# Nanobody variants against the monooxygenase YcnE

The target was the monooxygenase YcnE from Pseudomonadota.

Target sequence: MIYVVATLTIKPETRAEFIAAATACIKETRKEPGNIAYDLHESVTDHSKMVFVEQWENAEALVPHRTAEHMKTFGRVAVKCMVAPPRIEVITPDKVDVR

Starting nanobody, numbered sequentially along the chain: EVQLVESGGGLVQPGGSLRLSCAASGFTFDDSTMYWVRQAPGKGLEWVATIYIYEFFKYYVDSVKGRFTISRDNAKKSLYLQMNSLRAEDTAVYYCARIARNSRYPPYTVEAIDYRGQGTLVTVSS

All structures and effects on binding described here came from computed models of the complex, and none was measured.

## Y52->W

In the starting design, the binder's Y52 in CDR2 lay against target P86 and I88 and hydrogen-bonded to the P86 backbone. According to the prediction, the Y52->W variant bound worse than the start, which remained the running best.

W52 touched target P85 and P86 but lost the hydrogen bond and I88, while binder F57 lost P86 and I88. The larger ring probably crowded its neighbour.

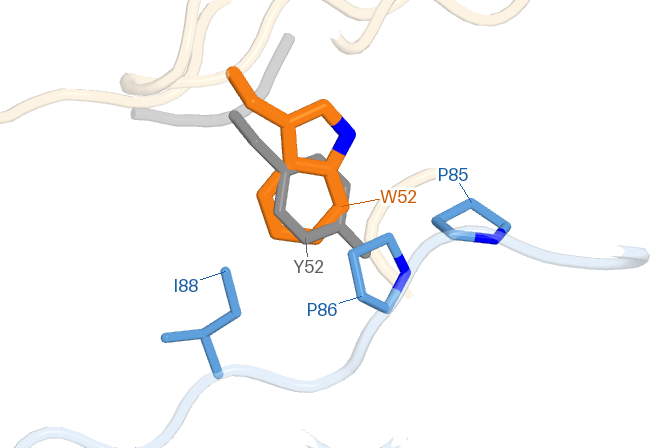
Y52->W beside target P85, P86 and I88, with the old side chain in gray, the new one in orange and target residues in blue. Here and below, any dashes link polar atoms that lie close in one sampled model; the discussion ignores those that don't recur across predictions.

## F57->M

The binder's F57, also in CDR2, covered a hydrophobic patch formed by target V79, M82, P86 and I88. Carrying F57->M, the modelled complex appeared less stable than the running best.

Of that patch, M57 reached only P86, and new contacts elsewhere did not compensate. A slender, flexible chain seemed a poor substitute for the broad ring.

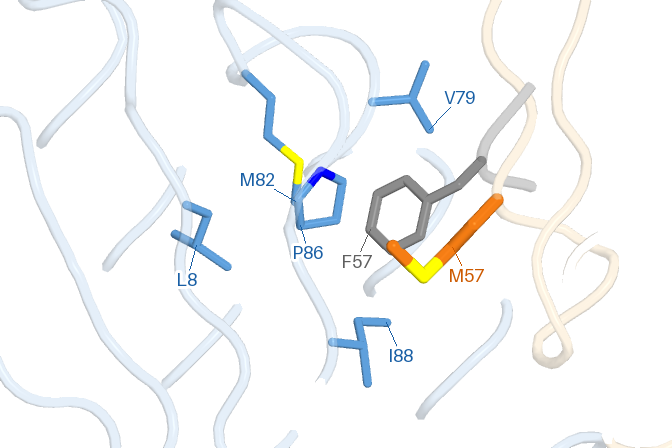
F57->M with target L8, V79, M82, P86 and I88.

## Y54->E

Y54 in the binder's CDR2 rested against target H65, R66 and M71 in the helical region and I88 on a strand. Y54->E was predicted to be a large setback.

The variant could not be placed reliably on the target. Glutamate presumably gave up the ring's packing and brought a charge near nonpolar side chains.

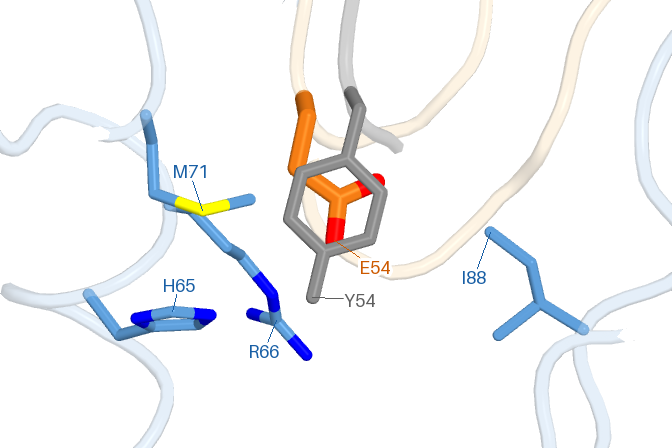
Y54->E with target H65, R66, M71 and I88.

## Y54->D

This mutation put the shorter aspartate where the binder's Y54 met target H65, R66, M71 and I88. Under Y54->D, the interface was expected to become much weaker.

The model gave no trustworthy arrangement of the complex. Having the target's positive R66 nearby was apparently too little to make an acid worth the loss of the ring.

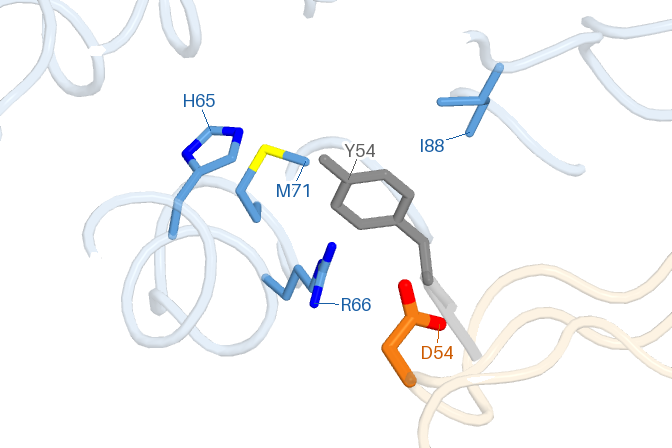
Y54->D with target H65, R66, M71 and I88.

## Y59->W

The binder's Y59 in CDR2 lay on the target's loop prolines P85 and P86. With Y59->W, the computed hold on the target was neither clearly tighter nor looser, and tyrosine was kept.

W59 spread along the target loop from M82 through P86. There seemed to be room for a larger ring, but the wider contact brought no evident gain.

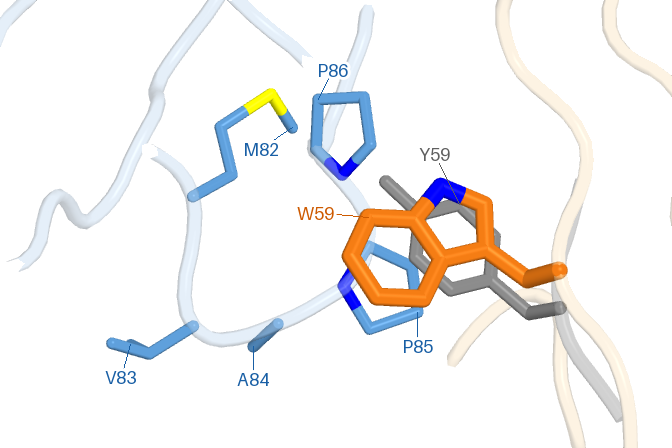
Y59->W with target M82, V83, A84, P85 and P86.

## I53->T

I53 in the binder's CDR2 leaned against target R66. According to the prediction, the I53->T variant bound better than the running best, and the mutation was carried forward.

T53 still touched R66, so the contacts did not explain the gain. A small, neutral, polar side chain may have suited the surroundings of a charged arginine better than a hydrocarbon did.

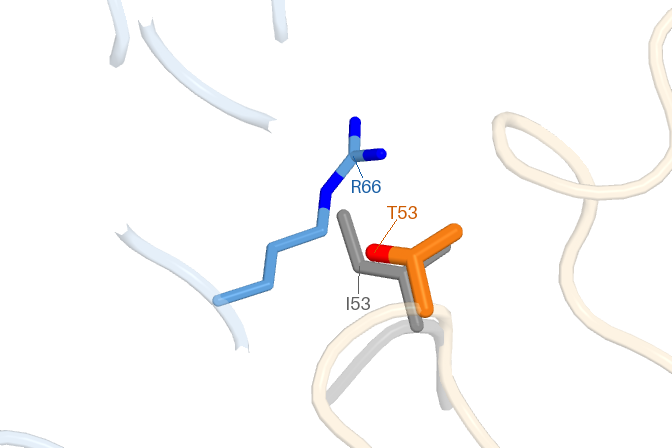
I53->T beside target R66.

## F56->Y

The binder's F56 in CDR2 sat against a target helix at M71 and G75. Carrying F56->Y, the predicted complex appeared far less stable than the running best.

Y56 touched target K72 instead, and binder F57 shifted from target V79, M82 and P86 toward F74 and G75. Glycine lets a ring approach a helix closely, and the added hydroxyl probably fitted this spot poorly, displacing both rings.

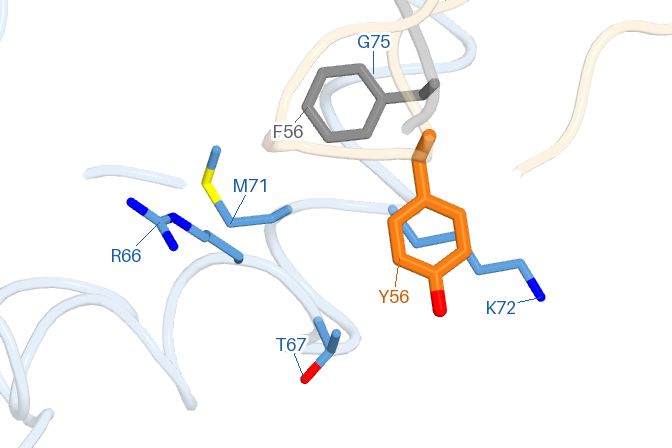
F56->Y with target R66, T67, M71, K72 and G75.

## Y59->V

Valine replaced the binder's Y59, whose ring spanned target P85 and P86. Judging by the model, Y59->V was likely a setback.

V59 kept only P85, and binder F57 lost target V79. Although hydrophobic, valine was probably too short to cover the loop as tyrosine and tryptophan had.

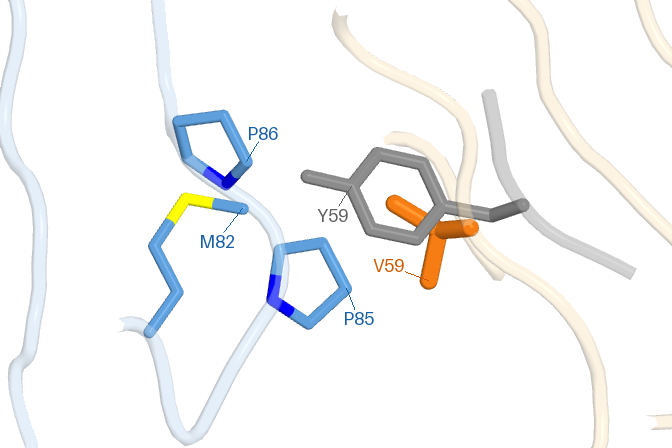
Y59->V with target M82, P85 and P86.

## Y54->K

This variant placed a positive charge where the binder's Y54 contacted target H65, R66, M71 and I88. Under Y54->K, the interface was predicted to become far weaker.

No dependable binding geometry emerged. Repulsion from R66 may have contributed, but since the acids had also fared badly, trading the ring for any charge was the likelier cause.

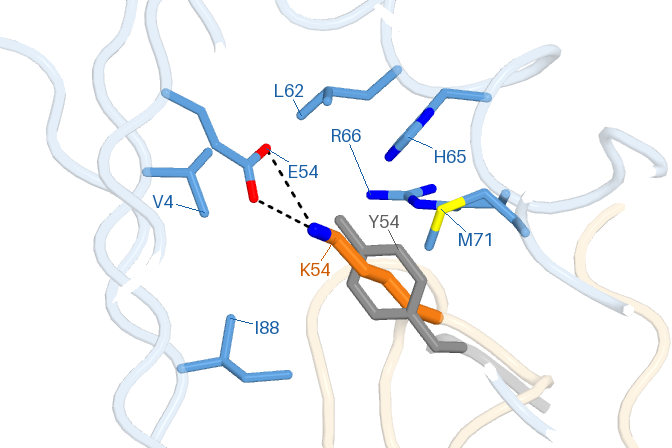
Binder Y54->K among target residues including L62, H65, R66, M71 and I88.

## Y59->N

Asparagine took the place of the binder's Y59 over target P85 and P86. The computed effect of Y59->N was a much looser hold on the target.

The complex was too uncertain for contacts to be read. Being both short and polar, asparagine probably offered the proline rings even less than valine had.

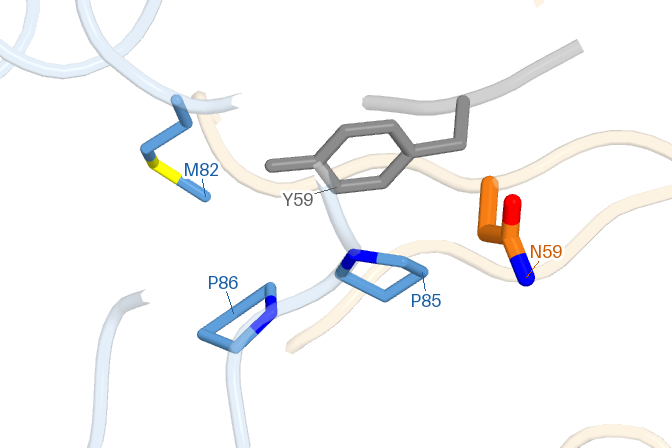
Y59->N with target M82, P85 and P86.

## F56->H

A smaller, polar ring replaced the binder's F56 against target M71 and G75. According to the prediction, the F56->H variant bound far worse than the running best.

Its position on the target was unresolved. Together with the tyrosine result, this suggested that an aromatic ring was insufficient here unless it was also nonpolar.

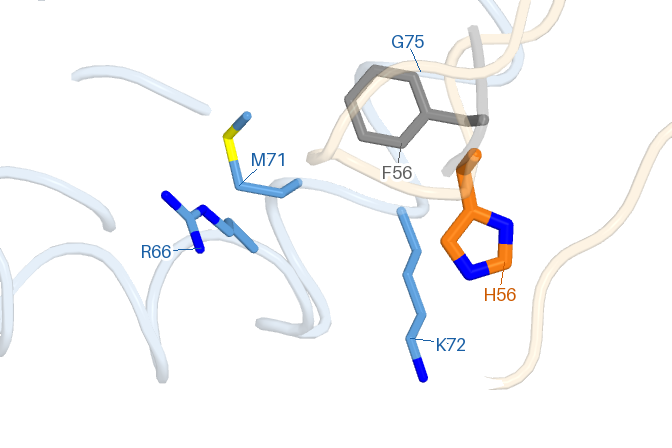
F56->H with target R66, M71, K72 and G75.

## P107->T

P107 in the binder's CDR3 only grazed target P86. Carrying P107->T, the modelled complex appeared less stable than the running best.

T107 made the same marginal contact, leaving the loss unexplained at the interface. Proline restricts the backbone and may have helped hold CDR3 in a useful shape.

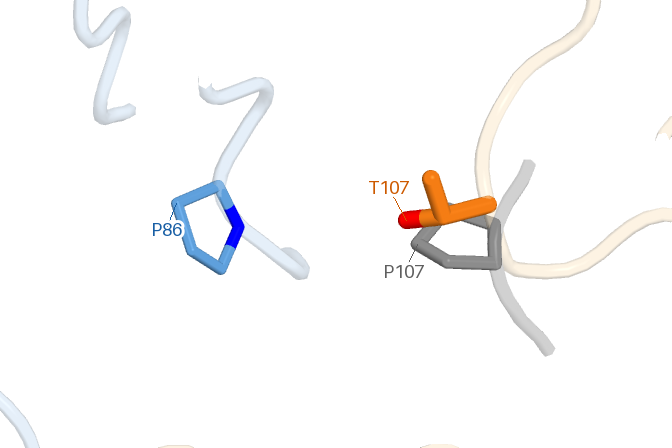
P107->T beside target P86.

## Y52->R

In the running best, the binder's Y52 touched target P85, P86 and I88 and hydrogen-bonded to the P86 backbone. Y52->R was predicted to be roughly a wash, so tyrosine stayed.

R52 kept the hydrogen bond but lost the ring's packing, and binder Y59 lost target P86. Set beside the tryptophan result, this hinted that the bond mattered more than aromatic bulk.

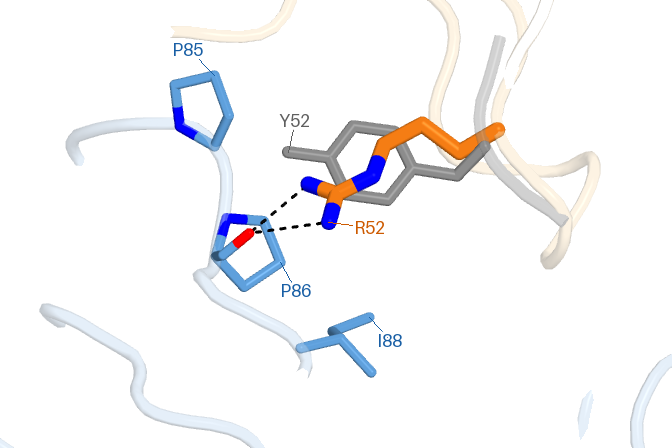
Y52->R with target P85, P86 and I88.

## T53->D

The binder's T53 lay against target R66, which also formed a salt bridge with binder D31. Under T53->D, the interface was expected to become much weaker.

D53 made its own salt bridge to R66, but the one from D31 disappeared. Binder Y54 also lost target I88, and binder F57 lost target P86. The new charge pair apparently just replaced an existing one while disturbing the aromatic packing.

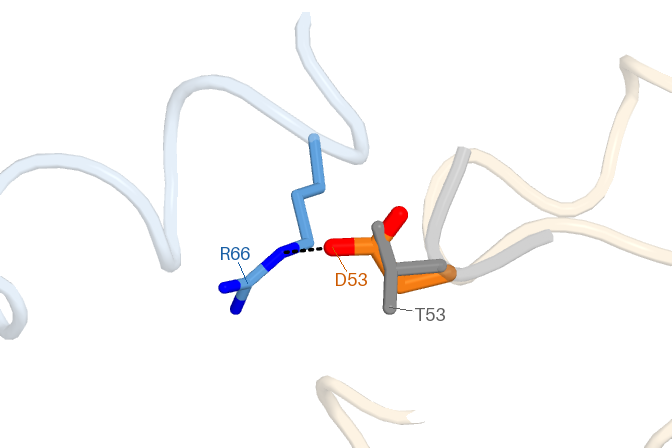
T53->D beside target R66.

## Y52->P

Proline replaced the binder's Y52, which contacted target P85, P86 and I88 and bonded to the P86 backbone. With Y52->P, the predicted hold on the target was looser.

P52 scarcely reached P86, and binder F57 and Y59 lost target I88 and P86, respectively. Proline cannot donate a hydrogen bond, which fitted the pattern at this position, though it may also have reshaped CDR2.

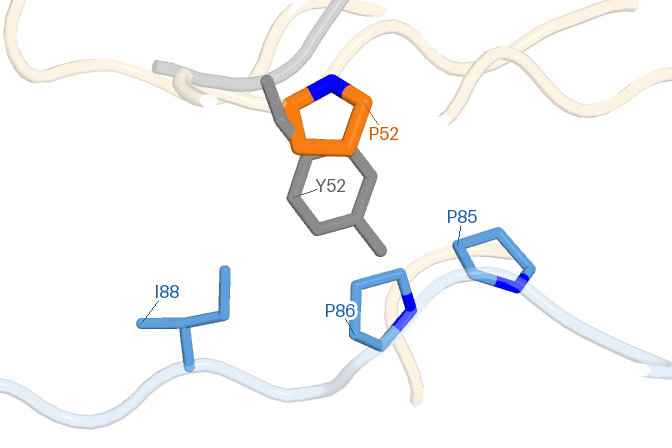
Y52->P with target P85, P86 and I88.

## F56->I

This mutation put a branched aliphatic side chain where the binder's F56 met target M71 and G75. According to the prediction, the F56->I variant bound far worse than the running best.

No reliable placement was found. As tyrosine and histidine had also done poorly, the site seemed to need a side chain that was both flat and nonpolar.

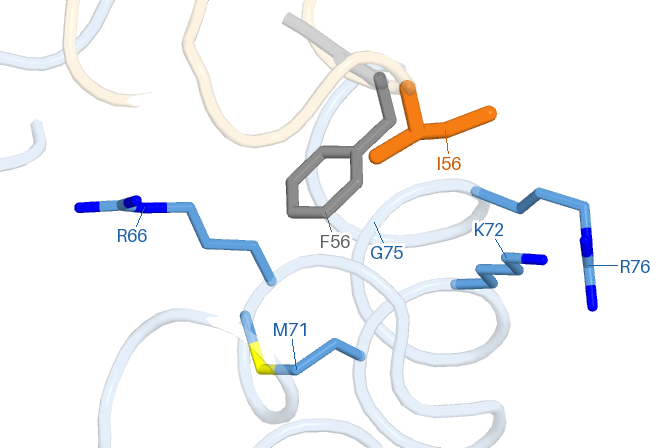
F56->I with target R66, M71, K72, G75 and R76.

## D31->G

D31 in the binder's CDR1 formed a salt bridge with target R66. Carrying D31->G, the modelled complex appeared more stable than the running best, and the mutation was retained alongside I53->T.

G31 hardly contacted R66, while binder F56 gained target V79. An exposed salt bridge can be worth little because water competes for both charges, and glycine may have let the loops settle more comfortably.

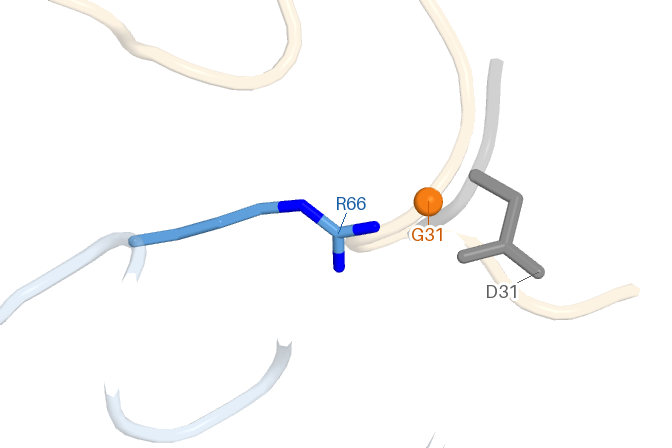
D31->G beside target R66.

## I99->Q

I99 in the binder's CDR3 had no consistent contact with the target. By the prediction, I99->Q was likely an improvement, and it joined the running best.

Q99 made no lasting contact either, but binder P107 gained target P85, while binder F56 lost target V79. The effect was presumably indirect, perhaps through the shape of CDR3.

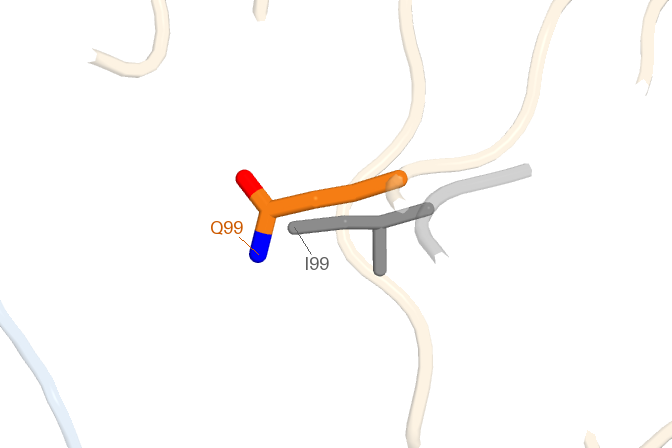
I99->Q, with no target residue close enough to be drawn.

## Y54->D with G31, T53 and Q99

Aspartate was tried again in the updated binder, where Y54 still met target H65, R66, M71 and I88. Under Y54->D, the interface was predicted to become far weaker.

As before, the complex could not be modelled with confidence. The gains elsewhere had apparently not reduced the dependence on this ring.

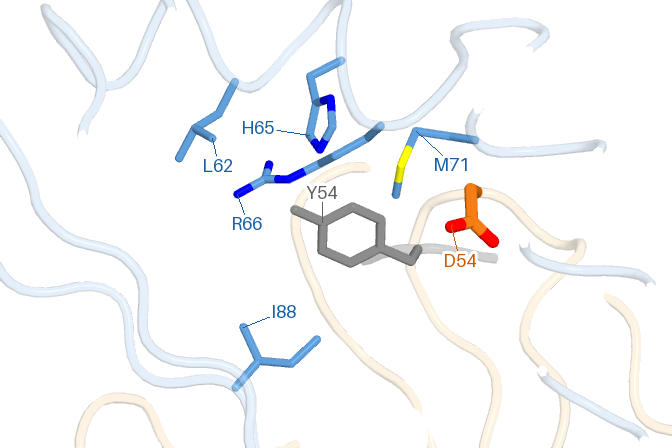
Y54->D with target L62, H65, R66, M71 and I88.

## The overall best: D31->G, I53->T and I99->Q

Final sequence: EVQLVESGGGLVQPGGSLRLSCAASGFTFDGSTMYWVRQAPGKGLEWVATIYTYEFFKYYVDSVKGRFTISRDNAKKSLYLQMNSLRAEDTAVYYCARQARNSRYPPYTVEAIDYRGQGTLVTVSS

This design was predicted to bind far better than the start, and its interface was modelled with confidence. It kept the aromatic contacts of CDR2, while binder P107 and Y108 lay against target P85. The binder also made backbone hydrogen bonds from D30 to target R66 and from S103 to target R87, neither traceable to a single retained mutation.

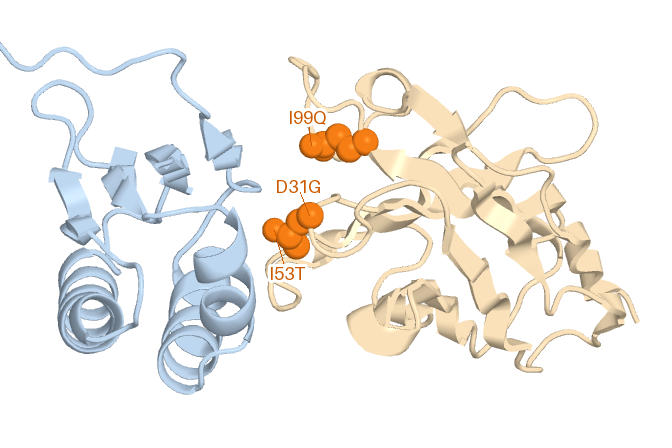
The whole final complex, with the target in pale blue, the binder in pale orange and the side chains that differ from the start as orange spheres.

## What the predictions favored against YcnE

The predictions favored an interface carried by the binder's CDR2 rings: Y54 against target H65, R66, M71 and I88, a flat, nonpolar F56 over target M71 and G75, and F57 across target V79, M82, P86 and I88. Along the target's proline loop, binder position 59 did best with tyrosine or tryptophan, and position 52 with a donor that reached the P86 backbone, either tyrosine or arginine.

Around that core, the models preferred small, neutral binder residues near target R66, namely G31 and T53, along with Q99 and P107 in CDR3. They most strongly disfavored a charge at binder position 54, any tested replacement of F56, asparagine at 59 and aspartate at 53. A salt bridge to target R66 was a poor guide to predicted binding, and keeping the aromatic packing in place appeared to matter more.